Student: The target is a DUF952 domain-containing protein, with this sequence: MRLFRVVSKTIWDQTQQLGYVPRCGNDHKLDCVHLNVEEAVLFIANKYFVYAEAPLVLEIDDALFNDRIEWLPPSDEQPWLQPRAHIDNLPQAAIITAIPLSYRDGLFGWKNEEQ

The starting minibinder is: SPSPKQRRKREFDTASNRLQGRAVEKFGLDAEQQRALKDFFEDEAEVLGLALPDPYGDYYSQEQ

Folding the sequences together gives this model.
């Protein structure tokens, strides 16, 4: 299953300096690193980010920590699996690519949805 | 199927997102102003009784 993490451009720049993605407030509250399945990505981008923050979608290779992923079940408001990685920080080495999003009518979207 | 509250929240979010996008373009809002505007609409949804649970909370925040 493909795994993702949505970050601001600022956090992506910090990741390249630090060698890992710093924990967000939600990670601190959970004491783990949350990740997202594909169907959750645009919900996260649109709910928590603004245009100026230029969010990027990081695709994650979980090979180094897949045995430490807790999979929370879908809920009525979150109709997707909710993976939580029990690691200190998401290493930069786990990032396959950083995918930019489109912005149209106040909403982030996948750029490849238009012809 | 969505509840009446969920449907009204969806309609509110659709309108507020369009207004936010237009305001950013028309007034050249910076990041702080865009964040404040987004927070304003979220506060207004609460005032109107449309607020839904926030499952991820401080997703973007780097604070504790």
């Amino acid at each position: 299953m493909r795994l993702f993490r949505v970050v601001s451009k600022t956090i992506w720049d910090q990741t390249q300096q630090l060698g890992y993605v710093p924990r967000c407030g939600n990670d601190h509250k959970l004491d783990c690193v949350h990740l997202n399945v594909e169907e959750a990505v645009l919900f996260i981008a649109n709910k928590y980010f603004v245009y100026a923050e230029a969010p990027l979608v990081l695709e994650i290779d979980d090979a180094l920590f897949n045995d430490r992923i807790e999979w929370l079940p879908p809920s009525d408001e979150q109709p997707w699996l909710q993976p939580r990685a029990h690691i200190d920080n998401l290493p930069q080495a786990a990032i396959i690519t950083a995918i930019p999003l489109s912005y149209r009518d106040g909403l982030f979207g996948w750029k490849n949805e238009e012809q | 199927s969505p509840s009446p509250k969920q449907r009204r929240k969806r309609e509110f979010d659709t309108a507020s997102n369009r207004l936010q996008g237009r305001a950013v373009e028309k007034f050249g809002l910076d990041a702080e102003q865009q964040r404040a505007l987004k927070d304003f609409f979220e506060d207004e949804a609460e005032v109107l009784g449309l607020a839904l649970p926030d499952p991820y909370g401080d997703y973007y925040s780097q604070e504790q």

Every structure and binding outcome here is predicted rather than measured.

Tell me if the binder replacement V24I compromises binding.

Tutor: It doesn't; it strengthens predicted binding. Val24, in the binder's first helix, only grazes the target's Tyr51, whereas isoleucine rests against it. The extra carbon probably helps it reach the ring. This variant becomes the current lead.

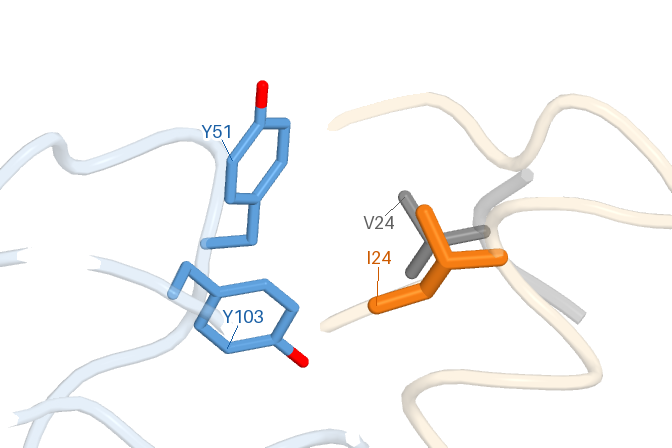
V24I beside target Tyr51 and Tyr103, with the old side chain gray, the new one orange and target residues blue. The close-ups each come from a single predicted structure, whose polar contacts are dashed; the text counts only contacts that most of the models share.

Student: Where does I24M with Y56V stand relative to the current lead?

Tutor: Far behind, with no reliable pose predicted. In the lead, Ile24 meets target Tyr51, while loop residue Tyr56 lies against target Ile44, Tyr48 and Gln78, hydrogen-bonding to the last. Methionine is more flexible and valine lacks the ring and hydroxyl, so either could be responsible.

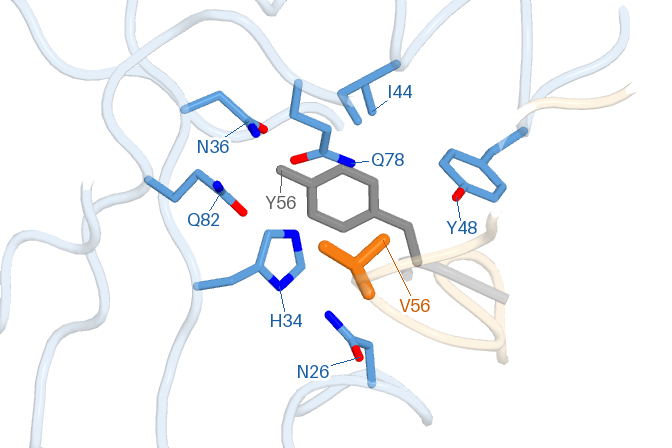
Y56V with nearby target residues, including Ile44, Tyr48 and Gln78.

Student: Assume L52R and E63N are introduced. Is binding predicted to drop?

Tutor: No, it's predicted to rise, and both are kept. Loop position 52 has no stable contact either way. Glu63 hydrogen-bonds to target Ser8 and leans on Ile11, while Asn63 only brushes Ile11, Arg23 and Cys24. The pose shifts, and binder Asp54 gains a salt bridge to target Lys47. That rearrangement may explain the gain, but neither replacement can be credited alone.

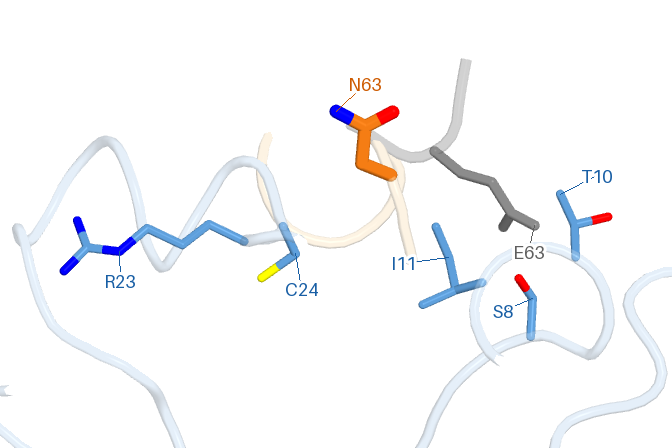
E63N near target Ser8, Ile11, Arg23 and Cys24.

Student: Is Q6T with Q20L an upgrade?

Tutor: Yes, a predicted upgrade, and both join the current lead. Neither first-helix glutamine holds a steady contact. Thr6 nestles against target Asp76 and hydrogen-bonds to it, while Leu20 skims target Val50 and Tyr103. The pose moves again: binder Ser3 also bonds to Asp76, though Ile24 loses its packing against target Tyr51. Small hydroxyl side chains suit a carboxylate, which plausibly contributes.

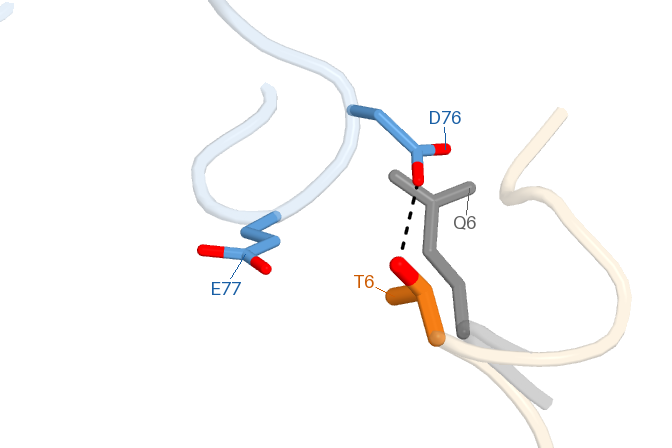
Q6T near target Asp76 and Glu77, with the old binder laid onto the new pose.

Student: Will K38I let the binder engage the target more strongly?

Tutor: No, far less strongly by prediction, and no dependable pose emerges. Lys38, in the second helix, hydrogen-bonds to the backbone of target Asn46 and lies against Val50. Isoleucine is shorter and its side chain donates no hydrogen bond, so it probably removes an anchor.

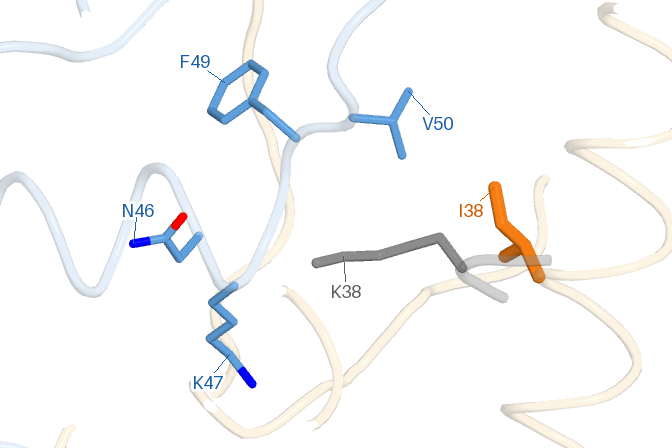
K38I laid onto the earlier pose, near target Asn46, Lys47, Phe49 and Val50.

Student: Tell me if N63A compromises binding.

Tutor: No, predicted binding is intact, though a tie leaves the current lead in place. In the lead's present pose, Asn63 sits against target Ile11. Alanine gives up that contact, which appears dispensable.

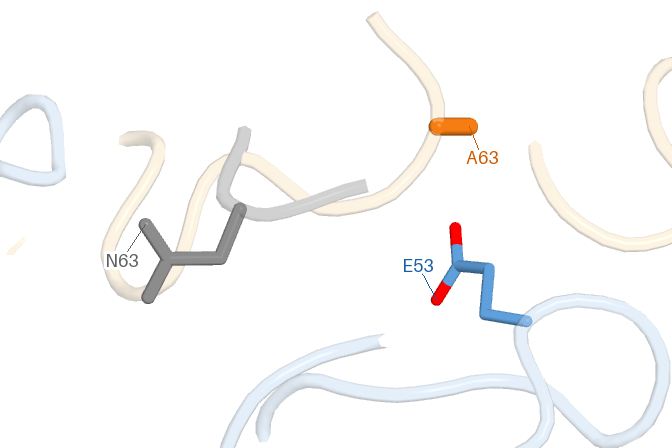
N63A near target Glu53, with the two binders overlaid.

Student: Where does the variant with R10P and R35K stand?

Tutor: Far behind the current lead in predicted binding. Arg10 hydrogen-bonds to the backbone of target Glu77; proline loses that bond and may distort the first helix. Arg35, in the second helix, bonds to the backbone of target Tyr48 and forms a salt bridge with Glu53, whereas lysine merely grazes target Val50 despite keeping the charge. The pose shifts and the bonds to target Asp76 go too. The two replacements' effects can't be separated.

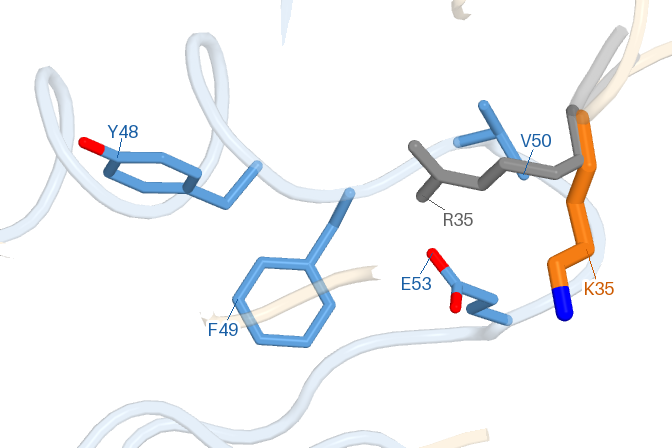
R35K beside target Tyr48, Phe49, Val50 and Glu53.

Student: Assume Q64H is introduced. Is binding predicted to drop?

Tutor: No, it's predicted to stay level. The binder's terminal Gln64 has no lasting contact, while histidine hydrogen-bonds to target Ser8 and Glu53 and rests on Phe49. The added contacts bring no evident benefit, and Gln64 stays.

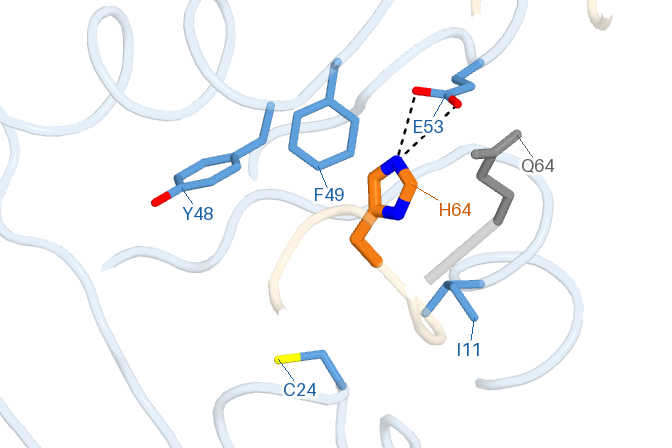
Q64H in overlay, near target residues including Phe49 and Glu53.

Student: Is R22L with Y56E an upgrade?

Tutor: No, more of a sidegrade in the predictions. First-helix position 22 has no steady partner either way. Tyr56 now lies against target Lys29; glutamate trades that for a hydrogen bond from its own backbone to target Tyr48. In this pose, the ring seems unnecessary.

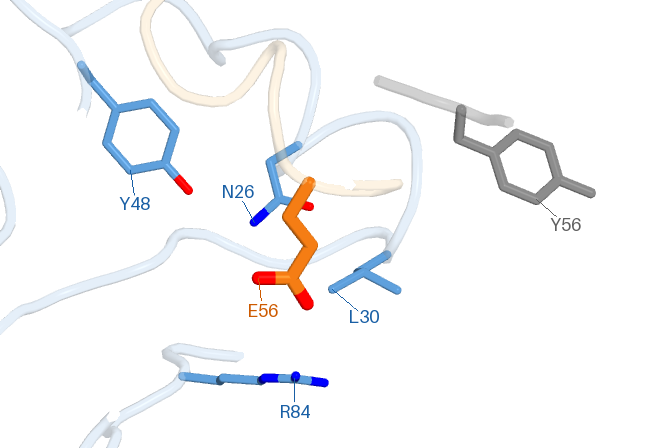
Y56E in overlay, with target Asn26, Leu30, Tyr48 and Arg84.

Student: Will L20V with N63L let the binder engage more strongly?

Tutor: No, it's expected to bind about as strongly. The smaller Val20 still brushes target Tyr103 but no longer Val50, and Leu63 touches target Ile11 more lightly than asparagine does. These contacts look marginal.

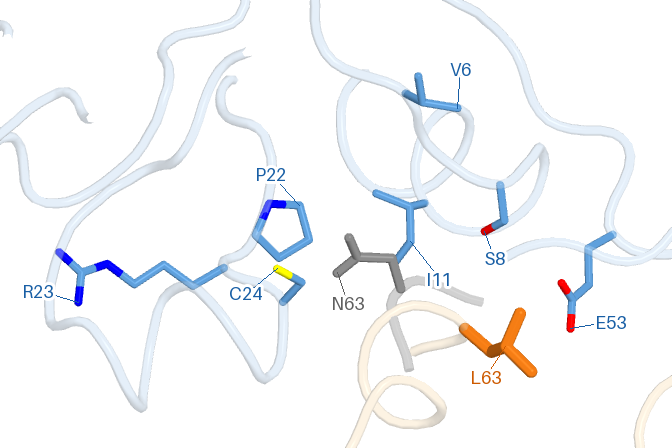
N63L among target residues including Ile11, Arg23 and Cys24.

Student: Tell me if R18K with N63I compromises binding.

Tutor: No, computed binding holds. Arg18, in the first helix, skims target Asp105, Gly106 and Leu107. Lysine preserves the positive charge and forms a salt bridge with Asp105, while Ile63 loses contact with target Ile11. Neither is carried forward.

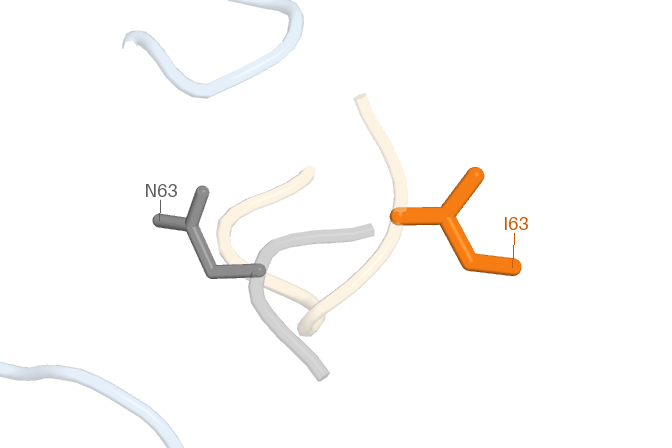
N63I in overlay, with no target residue close enough to draw.

Student: Where does N63K with Q64Y stand against the current lead?

Tutor: Level with it, by prediction. As the pose shifts, position 63 leaves target Ile11 to pack against Tyr48 and bond through its backbone to Asn26. Tyr64, unlike the unengaged glutamine, hydrogen-bonds to target His34 and Asn36 and settles among His34, Ile44, Tyr48 and Phe49. That largely aromatic patch should suit tyrosine, so the contacts don't explain the tie.

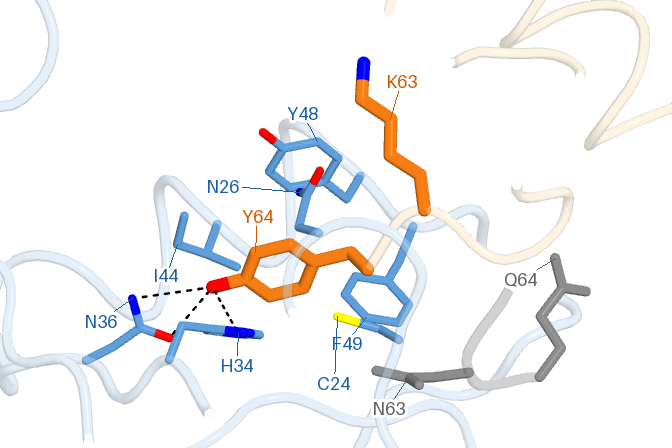
N63K and Q64Y in overlay, near target Asn26, His34, Asn36, Ile44, Tyr48 and Phe49.

Student: Suppose D58I is introduced. Is binding predicted to drop?

Tutor: No, it's predicted to hold steady. Neither residue at this loop position keeps a target contact. Binder Tyr60 gains a hydrogen bond to target Asn36, without apparent benefit.

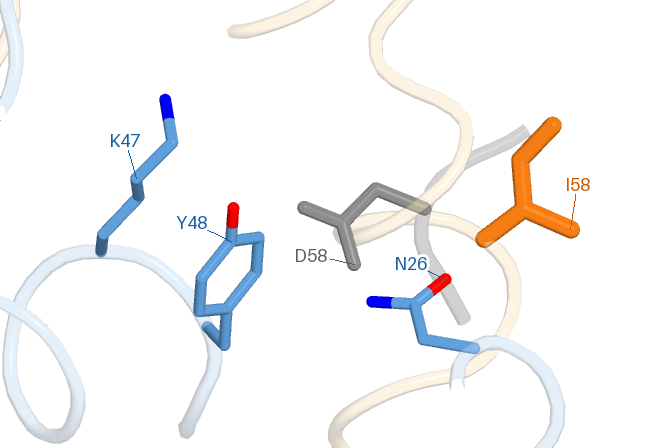
D58I with target Asn26, Lys47 and Tyr48.

Student: Is S3R with D58W an upgrade?

Tutor: No, a predicted sidegrade. Ser3, just before the first helix, hydrogen-bonds to target Asp76 through both backbone and side chain. Arginine only rests against it, though its opposite charge may compensate. Position 58 remains unengaged even as tryptophan.

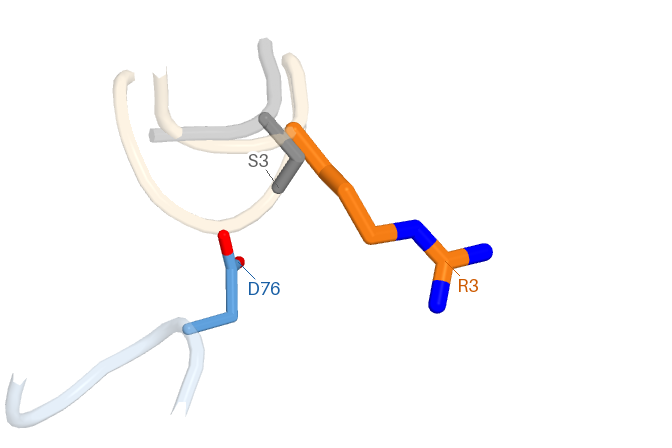
S3R beside target Asp76.

Student: Will S3R with G21F make the binder engage more strongly?

Tutor: No, less strongly, the prediction says. Arg3 again swaps hydrogen bonds for packing. First-helix Gly21 just touches target Tyr103 and Gly106, whereas phenylalanine presses against both and Asp105, and binder Tyr56 loses target Lys29. Since S3R is tolerated alongside D58W, crowding by the ring is the likelier cause, though G21F isn't tested alone.

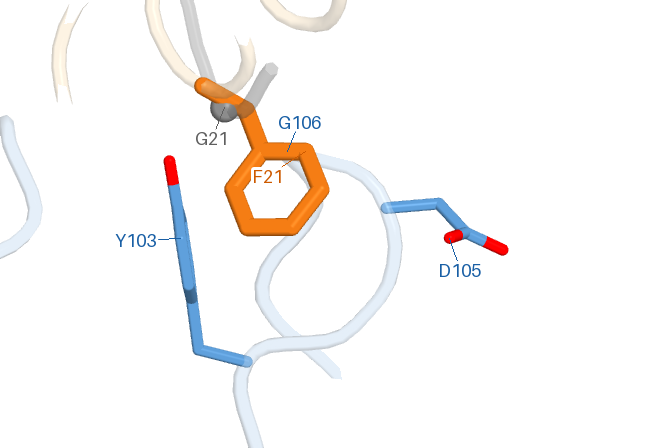
G21F beside target Tyr103, Asp105 and Gly106.

Student: Tell me if Y59L compromises binding.

Tutor: No, modelled binding is intact. Loop residue Tyr59 only brushes target Cys24, Gly25 and Asn26, and leucine still grazes Asn26, so there seems little to lose.

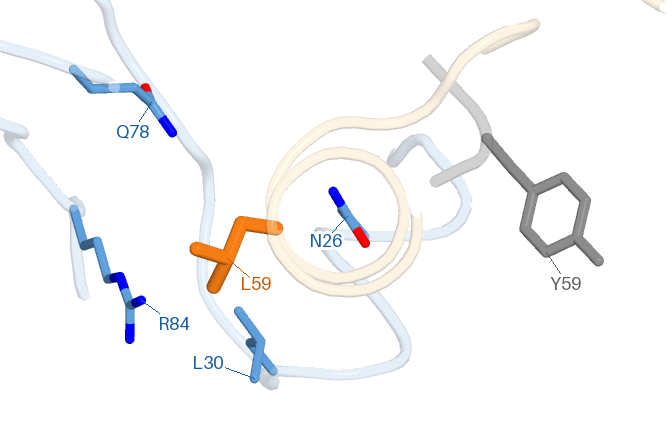
Y59L in overlay, with target Asn26, Leu30, Gln78 and Arg84.

Student: Where does S1Y with Y59N stand?

Tutor: Level with the current lead in predicted binding. Position 1 loses its faint touch on target Asp76, and position 59 loses its light contacts altogether. Neither appears to carry the interface.

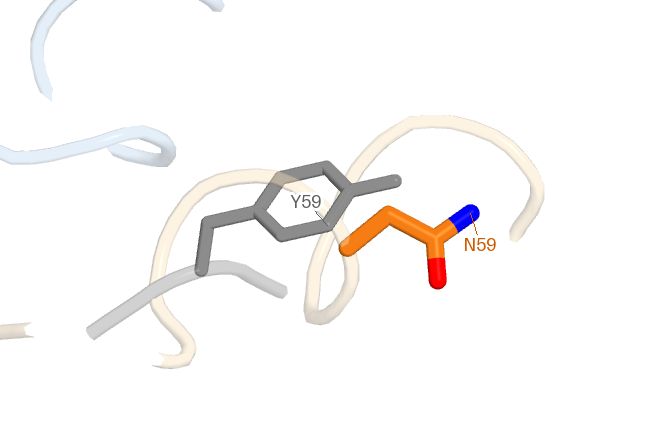
Y59N in overlay, with no target residue near enough to show.

Student: Assume S61D is introduced. Is binding predicted to fall?

Tutor: No, it's predicted to stay level. Loop residue Ser61 has no stable partner, and aspartate only skims target Cys24, Gly25 and Asn26. Binder Asn63 gains a hydrogen bond to target Glu53, but the current lead stands.

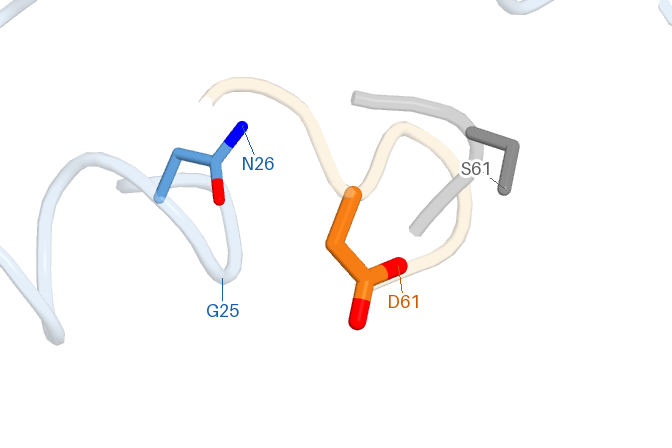
S61D in overlay, near target Gly25 and Asn26.

Student: Is R18N with Q64S an upgrade?

Tutor: No, a large predicted downgrade. Of Arg18's light contacts, asparagine keeps only target Asp105, and position 64 is unengaged before and after. The binder's loop contacts also change, with Tyr56 leaving target Lys29 for His34. Since variants with Lys18 or other residues at 64 hold level, losing a long, positive side chain near Asp105 is a plausible but unproven cause.

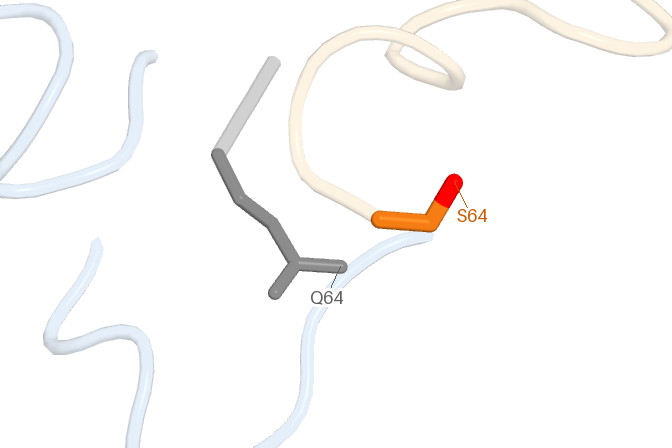
Q64S in overlay, with no target residue within drawing distance.

Student: Which variant is best overall?

Tutor: The one carrying Q6T, Q20L, V24I, L52R and E63N. It is predicted to bind far better than the start, with a confidently modelled interface. Its sequence is: SPSPKTRRKREFDTASNRLLGRAIEKFGLDAEQQRALKDFFEDEAEVLGLARPDPYGDYYSQNQ

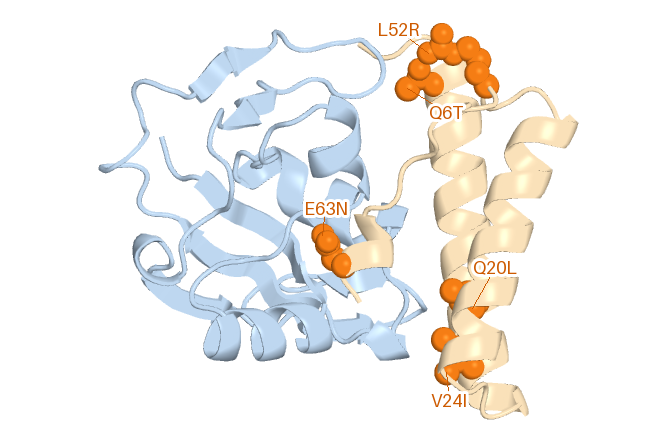
The final complex, with the target pale blue, the binder pale orange and side chains that differ from the start as orange spheres.

Student: What does this target want from a binder?

Tutor: The predictions favor polar helix side chains that reach the target's backbone. On the binder's second helix, Gln34 bonds to target Tyr51 and Ala52, Lys38 to Asn46, and Arg35 to Tyr48, while also pairing with Glu53's charge. On the first, Arg10 bonds to target Glu77 and Asn17 to Asn46. Gln34 and Asn17 are never varied, so their case rests on contacts alone.

They also favor isoleucine over valine at binder position 24 and, as a pair, Thr6 bonding to target Asp76 with a hydrophobic Leu20. Position 18 seems to want a long, positive side chain, and position 21 little bulk.

They disfavor K38I and the pairs I24M with Y56V, R10P with R35K, R18N with Q64S and, less severely, S3R with G21F. Once Arg52 and Asn63 are in place, the binder's tail accepts many replacements, but extra contacts there bring no predicted gain, so preserving the helices' hydrogen bonds and charges comes first.